Designing a nanobody against S100 calcium binding protein A13

The target is S100 calcium binding protein A13: MAAEPLTELELAIETVVTTFFTFAKQEGQKGSLSTREFKELVTQQLPHLLKDVGSLDEKMKSLDINQDSELKFNEYWRLIGELAKEMKKKKGRKK

The starting nanobody, numbered sequentially along its chain like the target: QVQLQESGGGLVQAGGSLRLSCAASGSSFSSLIMGWYRQAPGKQRELVAVINRVITLYADSVKGRFTISRDNAKNTVYLQMDSLRPEDTAVYYCNADDPLYDMKEYWGQGTQVTVSS

Backbone model:
């Protein structure tokens, strides 16, 4: 049976998921991002939303709950949620 | 379930080009994260290039010389290899990950690429 096409919102969610795993394929554990992979992902794919973050090393450390220098999907998803919350705050406030 | 079939390998002179193809059978091709790995004798298998619906990434050693692409209508991923060097000699493997269904990993049988000087 042919599946219906994904909606725009479903495609957006798919993009968030597949981006994580695409960058995670490059080295180390395929189900998590190394520090290098995290920095590459942020630099290439989130340069505008994370430009105000000071050190990406410190951001990685804040997200990495068990401090094993690998970012798991749940930790990455928390970052996505933080970004969405920041976008909502900016839209709710005029400069 | 995904099955992968590589083709296009062979012998080529340094400076030449080859195009590898990887045909995938199974559902959900457009959502797969697909890529090419290579393994030279006595070395670890290494990532060459990876593609998903929106992103391509390349190993530093092949940037500017290799291009990964895909054709969703044909369920096929390509690796265009230009400016080949003897150090590109390896078995090239097609790989696919399905991130939406338990991260099942699929591998092709490999195709030999030999670059002579």
């Amino acid at each position: 049976m042919a599946a219906e096409p994904l909606t725009e919102l479903e495609l957006a969610i798919e993009t968030v998921v597949t981006t994580f795993f695409t960058f995670a394929k490059q080295e180390g554990q395929k189900g998590s991002l190394s520090t290098r992979e995290f920095k590459e992902l942020v630099t290439q794919q989130l340069p505008h939303l994370l430009k105000d973050v000071g050190s990406l090393d410190e951001k990685m450390k804040s997200l990495d709950i068990n401090q094993d220098s690998e970012l798991k999907f749940n930790e990455y998803w928390r970052l996505i949620g933080e970004l969405a919350k920041e976008m909502k705050k900016k839209k709710g406030r005029k400069k | 379930q995904v099955q992968l079939q590589e083709s296009g390998g062979g012998l080529v002179q340094a400076g030449g080009s080859l195009r590898l193809s990887c045909a995938a059978s199974g559902s959900s091709f457009s959502s797969l994260i697909m890529g090419w790995y290579r393994q030279a004798p006595g070395k670890q298998r290494e990532l060459v290039a990876v593609i998903n619906r929106v992103i391509t990434l390349y190993a530093d050693s092949v940037k500017g010389r290799f291009t990964i692409s895909r054709d969703n209508a044909k369920n096929t991923v390509y690796l265009q290899m230009d400016s080949l060097r003897p150090e590109d000699t390896a078995v090239y493997y097609c790989n696919a990950d399905d991130p939406l269904y338990d991260m099942k990993e699929y591998w092709g049988q490999g195709t030999q690429v030999t670059v002579s000087s």

All structures and changes in binding described here are computed, not measured.

In the first trial, I33M with L57F sharply lowers predicted binding. In the parent sequence, Ile33 in CDR1 rests against the target's Thr18, Phe21, Thr22 and Lys25, while Leu57 in CDR2 meets Thr22, Phe23 and Gln26. Flexible methionine or bulky phenylalanine may fit these helical surfaces poorly, but the variant has no reliable modelled pose, and neither mutation can be singled out.

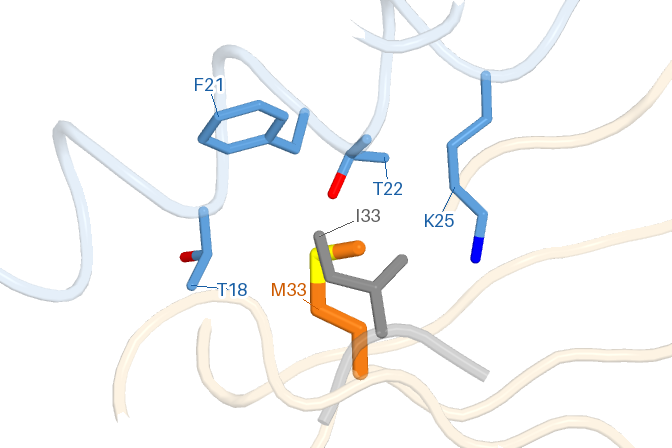
I33M beside target Thr18, Phe21, Thr22 and Lys25, with the old side chain gray, the new one orange and target residues blue. In every panel, a dashed line is a polar contact in that particular model; the text counts only contacts that most of the models share.

The R53I and D97G form of the binder is predicted to grip the target far less tightly. Arg53 in CDR2 normally forms a salt bridge with target Glu14 and hydrogen bonds to Thr15 and the Leu11 backbone. Asp97 in CDR3 pairs with target Lys25. The replacements are uncharged and cannot make these salt bridges, which plausibly explains why no convincing pose emerges.

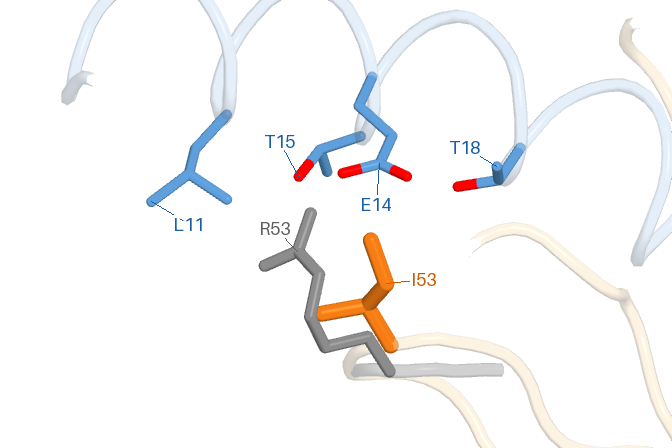
R53I beside target Leu11, Glu14, Thr15 and Thr18.

The next change is I33M with R53Y, and the predicted hold on the target is much looser. The binder's placement is again uncertain. Tyrosine can form hydrogen bonds, but it lacks the positive charge that Arg53 offers target Glu14. Methionine also disturbs a well-packed position, so either mutation could be responsible.

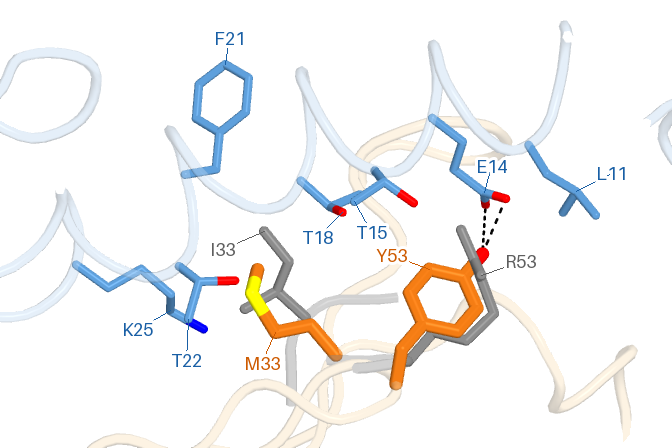
I33M and R53Y with target residues including Glu14, Thr18, Phe21 and Lys25.

Here V54I and P99S are examined, and predicted binding is essentially unaffected. Binder position 54 in CDR2 only grazes target Thr15 with either side chain. In CDR3, Pro99 lies against target Phe21, whereas the small, polar serine just brushes Thr18. The binder's Ile33 also loses Thr22, but its Glu105 gains a salt bridge to Lys25, perhaps offsetting the lost packing.

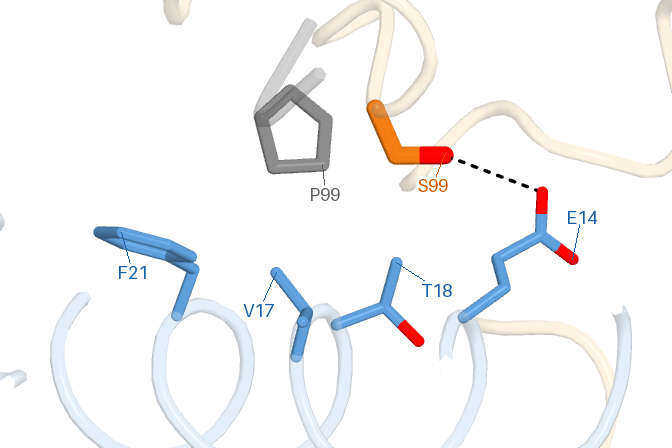
P99S near target Glu14, Val17, Thr18 and Phe21.

Comparing N52Q plus E105Y with the parent sequence, the advantage in predicted binding goes to the parent. Its Asn52 in CDR2 hydrogen bonds to target Thr22, and its Glu105 in CDR3 forms a salt bridge with Lys30 in a target loop. Glutamine may be too long for the first interaction, and tyrosine lacks the charge for the second. Without a trustworthy pose, both explanations are tentative.

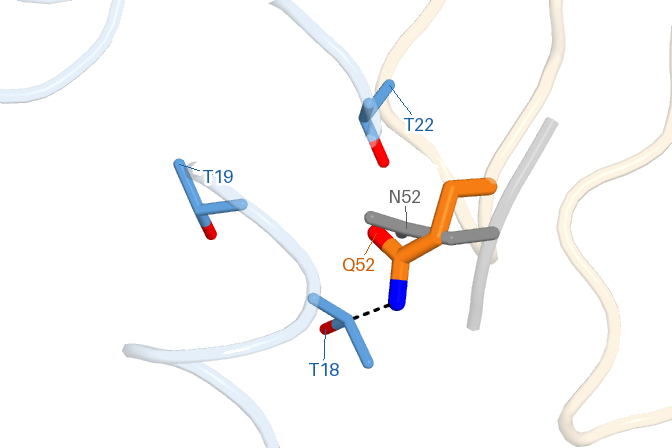
N52Q near target Thr18, Thr19 and Thr22.

The complex formed with the binder bearing L57H and M103S is predicted to be about as tight as with the parent sequence. His57 keeps leucine's contact with target Phe23, gives up Thr22, packs against Glu40 and hydrogen bonds to Gln26, Glu40 and Gln44. Polar bonds may compensate for packing here, though they must compete with water. Met103 in CDR3 only skims target Phe21, so serine probably loses little by making no lasting contact.

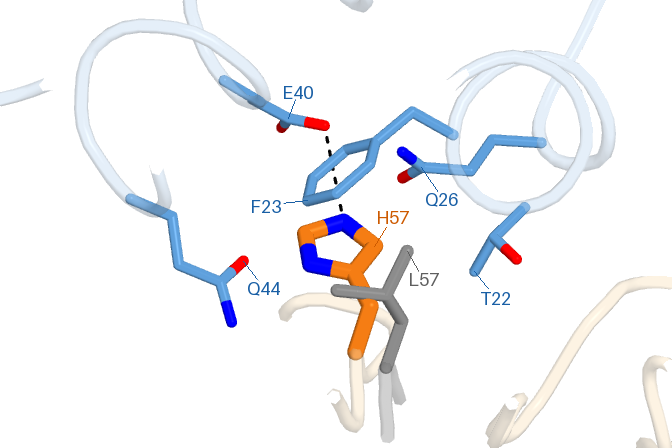
L57H among target Thr22, Phe23, Gln26, Glu40 and Gln44.

Here R53Q with D97Q lowers predicted binding, and no dependable pose is found. Glutamine keeps both binder positions polar but cannot form salt bridges with target Glu14 or Lys25. This suggests that hydrogen bonding alone is not enough for at least one of the two positions.

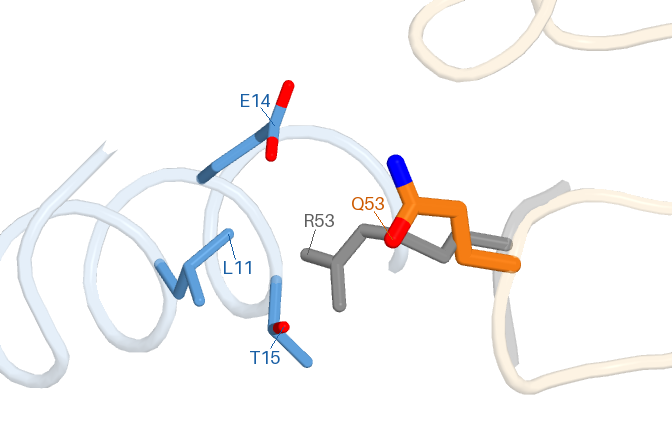
R53Q beside target Leu11, Glu14 and Thr15.

The S31H and N52D form is predicted to grip the target more tightly, and it becomes the parent sequence. His31 in CDR1, like the serine before it, only brushes target Glu14 and Thr18. Asp52 keeps the hydrogen bond to Thr22 and now packs against it too. Aspartate retains asparagine's length and is a strong hydrogen bond acceptor, which may suit the threonine hydroxyl. However, the binder's Arg53 loses its bonds to Glu14 and the Leu11 backbone, so the contacts explain the gain only partly.

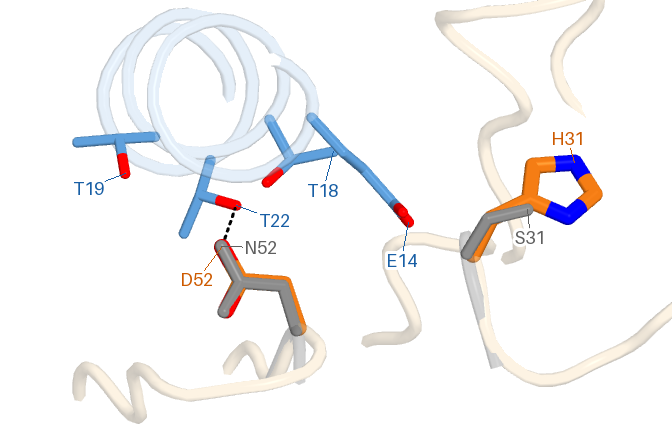
N52D and S31H near target Glu14, Thr18, Thr19 and Thr22.

The next change is R53L with L57A, and the expected hold is far looser. Leucine cannot reproduce the hydrogen bond from Arg53 to target Thr15, and alanine is probably too short to cover Thr22, Phe23 and Gln26. No reliable pose is available to show which loss matters more.

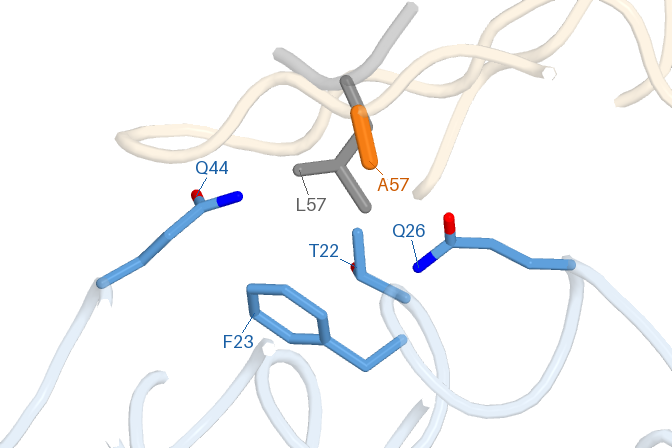
L57A facing target Thr22, Phe23, Gln26 and Gln44.

Here P99V and M103G are examined. Predicted binding is enhanced, and both mutations are carried forward. Val99 keeps proline's nonpolar contact with target Phe21, while position 103 has no stable contact before or after. Elsewhere, the binder's Ile55 gains packing on Thr22 and Asp97 on Lys25, while Ile33 loses Thr22 and both Val50 and Asn95 loosen from Lys25. Removing a proline and adding a glycine may let CDR3 settle more comfortably, though these mixed shifts establish no cause.

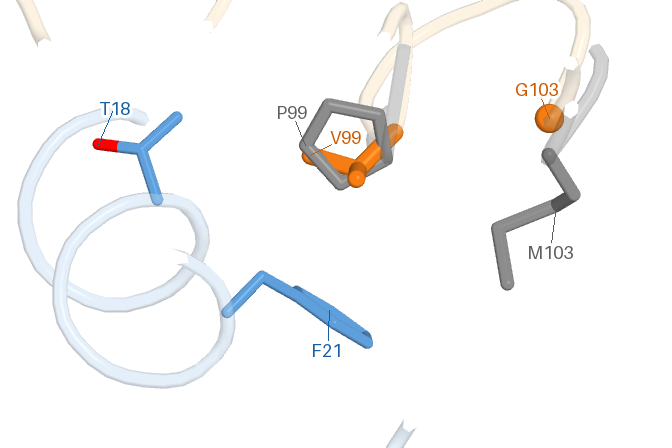
P99V and M103G with target Thr18 and Phe21.

Comparing V54H plus L100I with the parent sequence, the predicted advantage goes to the variant, which becomes the new parent. His54 lightly touches target Thr15, where valine had no lasting contact. Ile100 in CDR3 covers Glu14, Val17 and Thr18 just as leucine did, although its different branching might fit the helix better. The binder's Arg53 trades its Thr15 hydrogen bond for a restored Glu14 salt bridge, and Val50 regains Lys25. These indirect changes may contribute, and neither mutation can take sole credit.

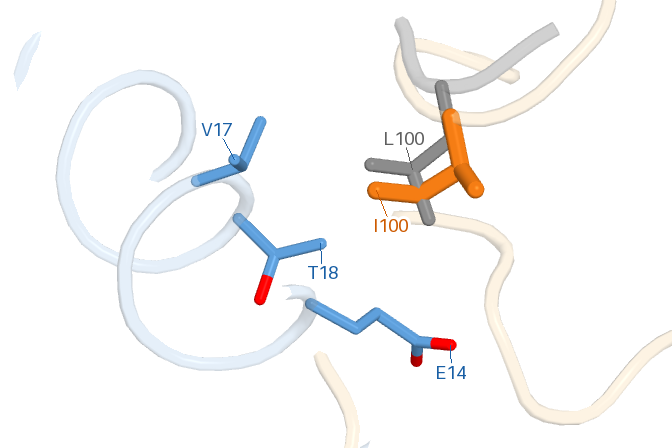
L100I against target Glu14, Val17 and Thr18.

The complex with the binder bearing M34I and T56A is predicted to be no different in strength, so the parent sequence stays. Neither position 34 in CDR1 nor position 56 in CDR2 holds a contact with the target, before or after. The binder's Val50 slips off Lys25, apparently at little cost.

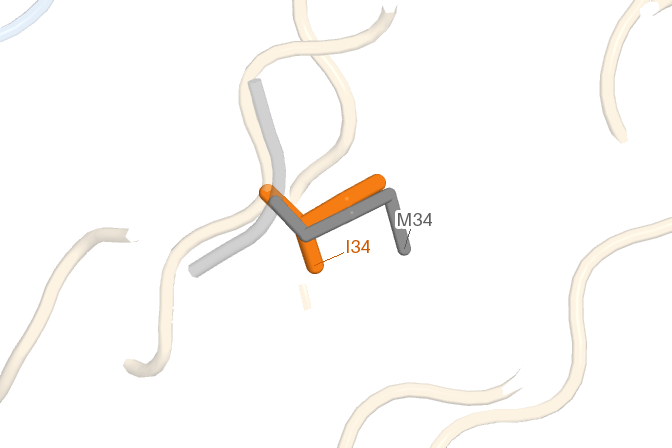
M34I, with no target residue close enough to be drawn.

Here Y101F with K104R, both in CDR3, keeps predicted binding steady. Tyr101 only grazes Leu6 in a target loop, and the more hydrophobic phenylalanine packs against it. Position 104 stays out of contact. The binder's His31 gains packing on Leu6 and Glu14 and a hydrogen bond to Glu14, yet these additions bring no evident benefit.

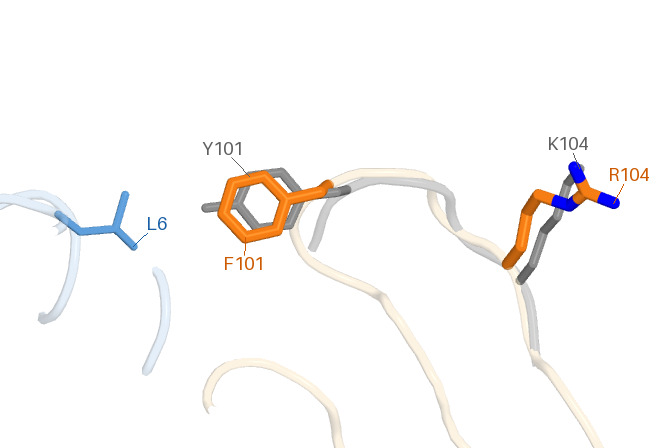
Y101F and K104R with target Leu6.

The L57Q and N95F form is predicted to grip the target less tightly. Gln57 keeps target Phe23 and hydrogen bonds to Gln26 and Gln44, but loses Thr22. Phe95 in CDR3 packs against Lys25, which asparagine hardly reached. Meanwhile, the binder's Val50 loses Lys25, and its framework Tyr37 engages Lys30 and the Lys25 backbone. Histidine was tolerated at position 57 with a similar trade, so polarity alone is an unlikely explanation. Glutamine's flexibility or crowding by Phe95 could be the cause.

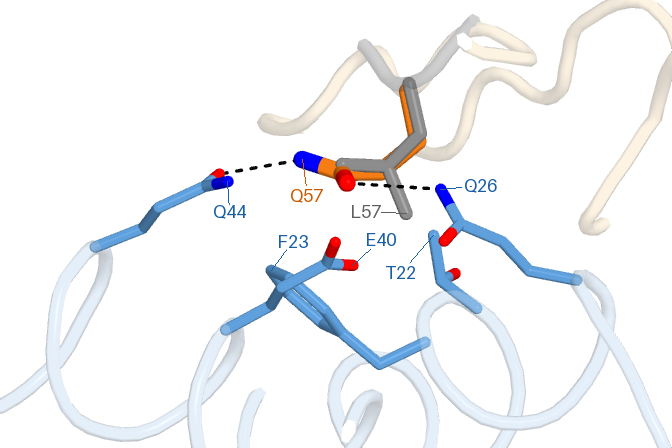
L57Q among target Thr22, Phe23, Gln26, Glu40 and Gln44.

The next change is S28G with Y101F, and the predicted hold is neither tighter nor looser. Position 28 in CDR1 makes no stable contact as either residue. This time Phe101 does not stay on target Leu6, although the binder's His31 again engages Leu6 and Glu14. The contact between Phe101 and Leu6 therefore looks marginal.

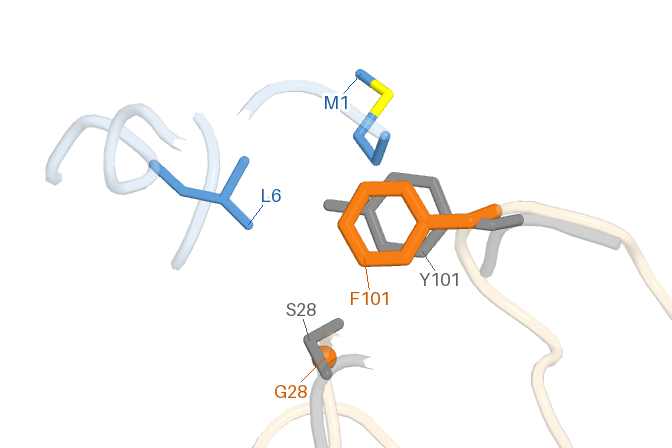
Y101F and S28G near target Met1 and Leu6.

Here T56A and Y101F are examined together, and predicted binding is about unchanged. Binder position 56 remains clear of the target, and Phe101 skims Leu6 as tyrosine does. The same His31 contacts return. Across its pairings, Y101F appears to shift local contacts without strengthening the complex.

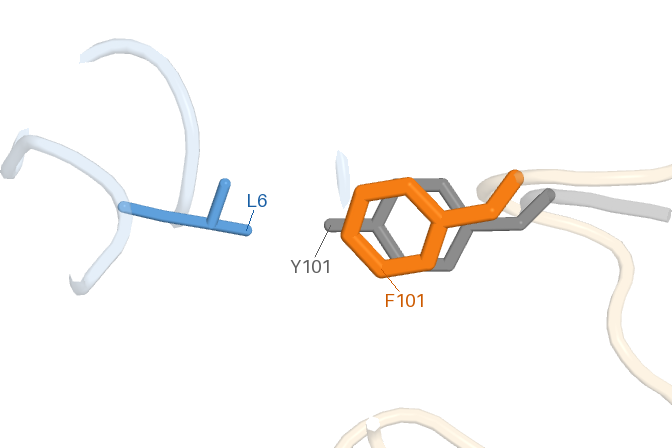
Y101F near target Leu6.

Comparing I55T plus I100L with the parent sequence, predicted binding favors the parent. Ile55 in CDR2 spans target Thr19, Thr22, Phe23 and Gln45, while the smaller, more polar threonine retains only Phe23. Leu100 meets the same residues as isoleucine, and the binder's His54 gains packing and a hydrogen bond at Thr15. Lost coverage at position 55 is the most visible explanation, but undoing L100I may also contribute.

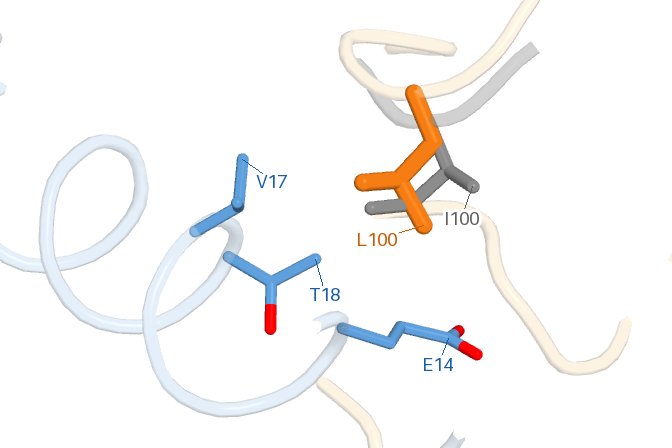
I100L against target Glu14, Val17 and Thr18.

The best design overall carries S31H, N52D, V54H, P99V, L100I and M103G. It is predicted to bind far better than the starting nanobody, with moderate confidence in its modelled interface.

Its sequence is: QVQLQESGGGLVQAGGSLRLSCAASGSSFSHLIMGWYRQAPGKQRELVAVIDRHITLYADSVKGRFTISRDNAKNTVYLQMDSLRPEDTAVYYCNADDVIYDGKEYWGQGTQVTVSS

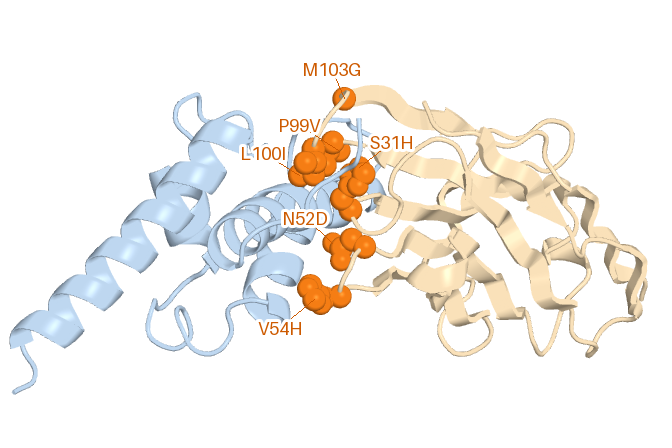
The whole final complex, with the target pale blue, the binder pale orange and side chains that differ from the start shown as orange spheres.

Against this target, the predictions favor medium-sized hydrophobic side chains along the helical face from Glu14 to Gln26. The binder's Ile33 and Val99 cover Thr18 and Phe21, Ile100 covers Glu14, Val17 and Thr18, and Ile55 and Leu57 cover Thr22 and Phe23. Its Leu47 and Val50 add packing around Lys25. At position 52, a short hydrogen-bonding side chain, aspartate in the best design, suits target Thr22.

The predictions also favor complementary charges around this packing: binder Arg53 for target Glu14, Asp97 and Glu105 for Lys25, and framework Asp60 for Arg36, although that last pairing is untested. They argue against replacing Arg53 or Asp97 with neutral residues, putting methionine at 33, lengthening 52, or shrinking 55 or 57. Each warning comes from paired mutations, so none isolates a single residue. The changes tried at binder positions 28, 34, 56, 101 and 104 offer little predicted gain.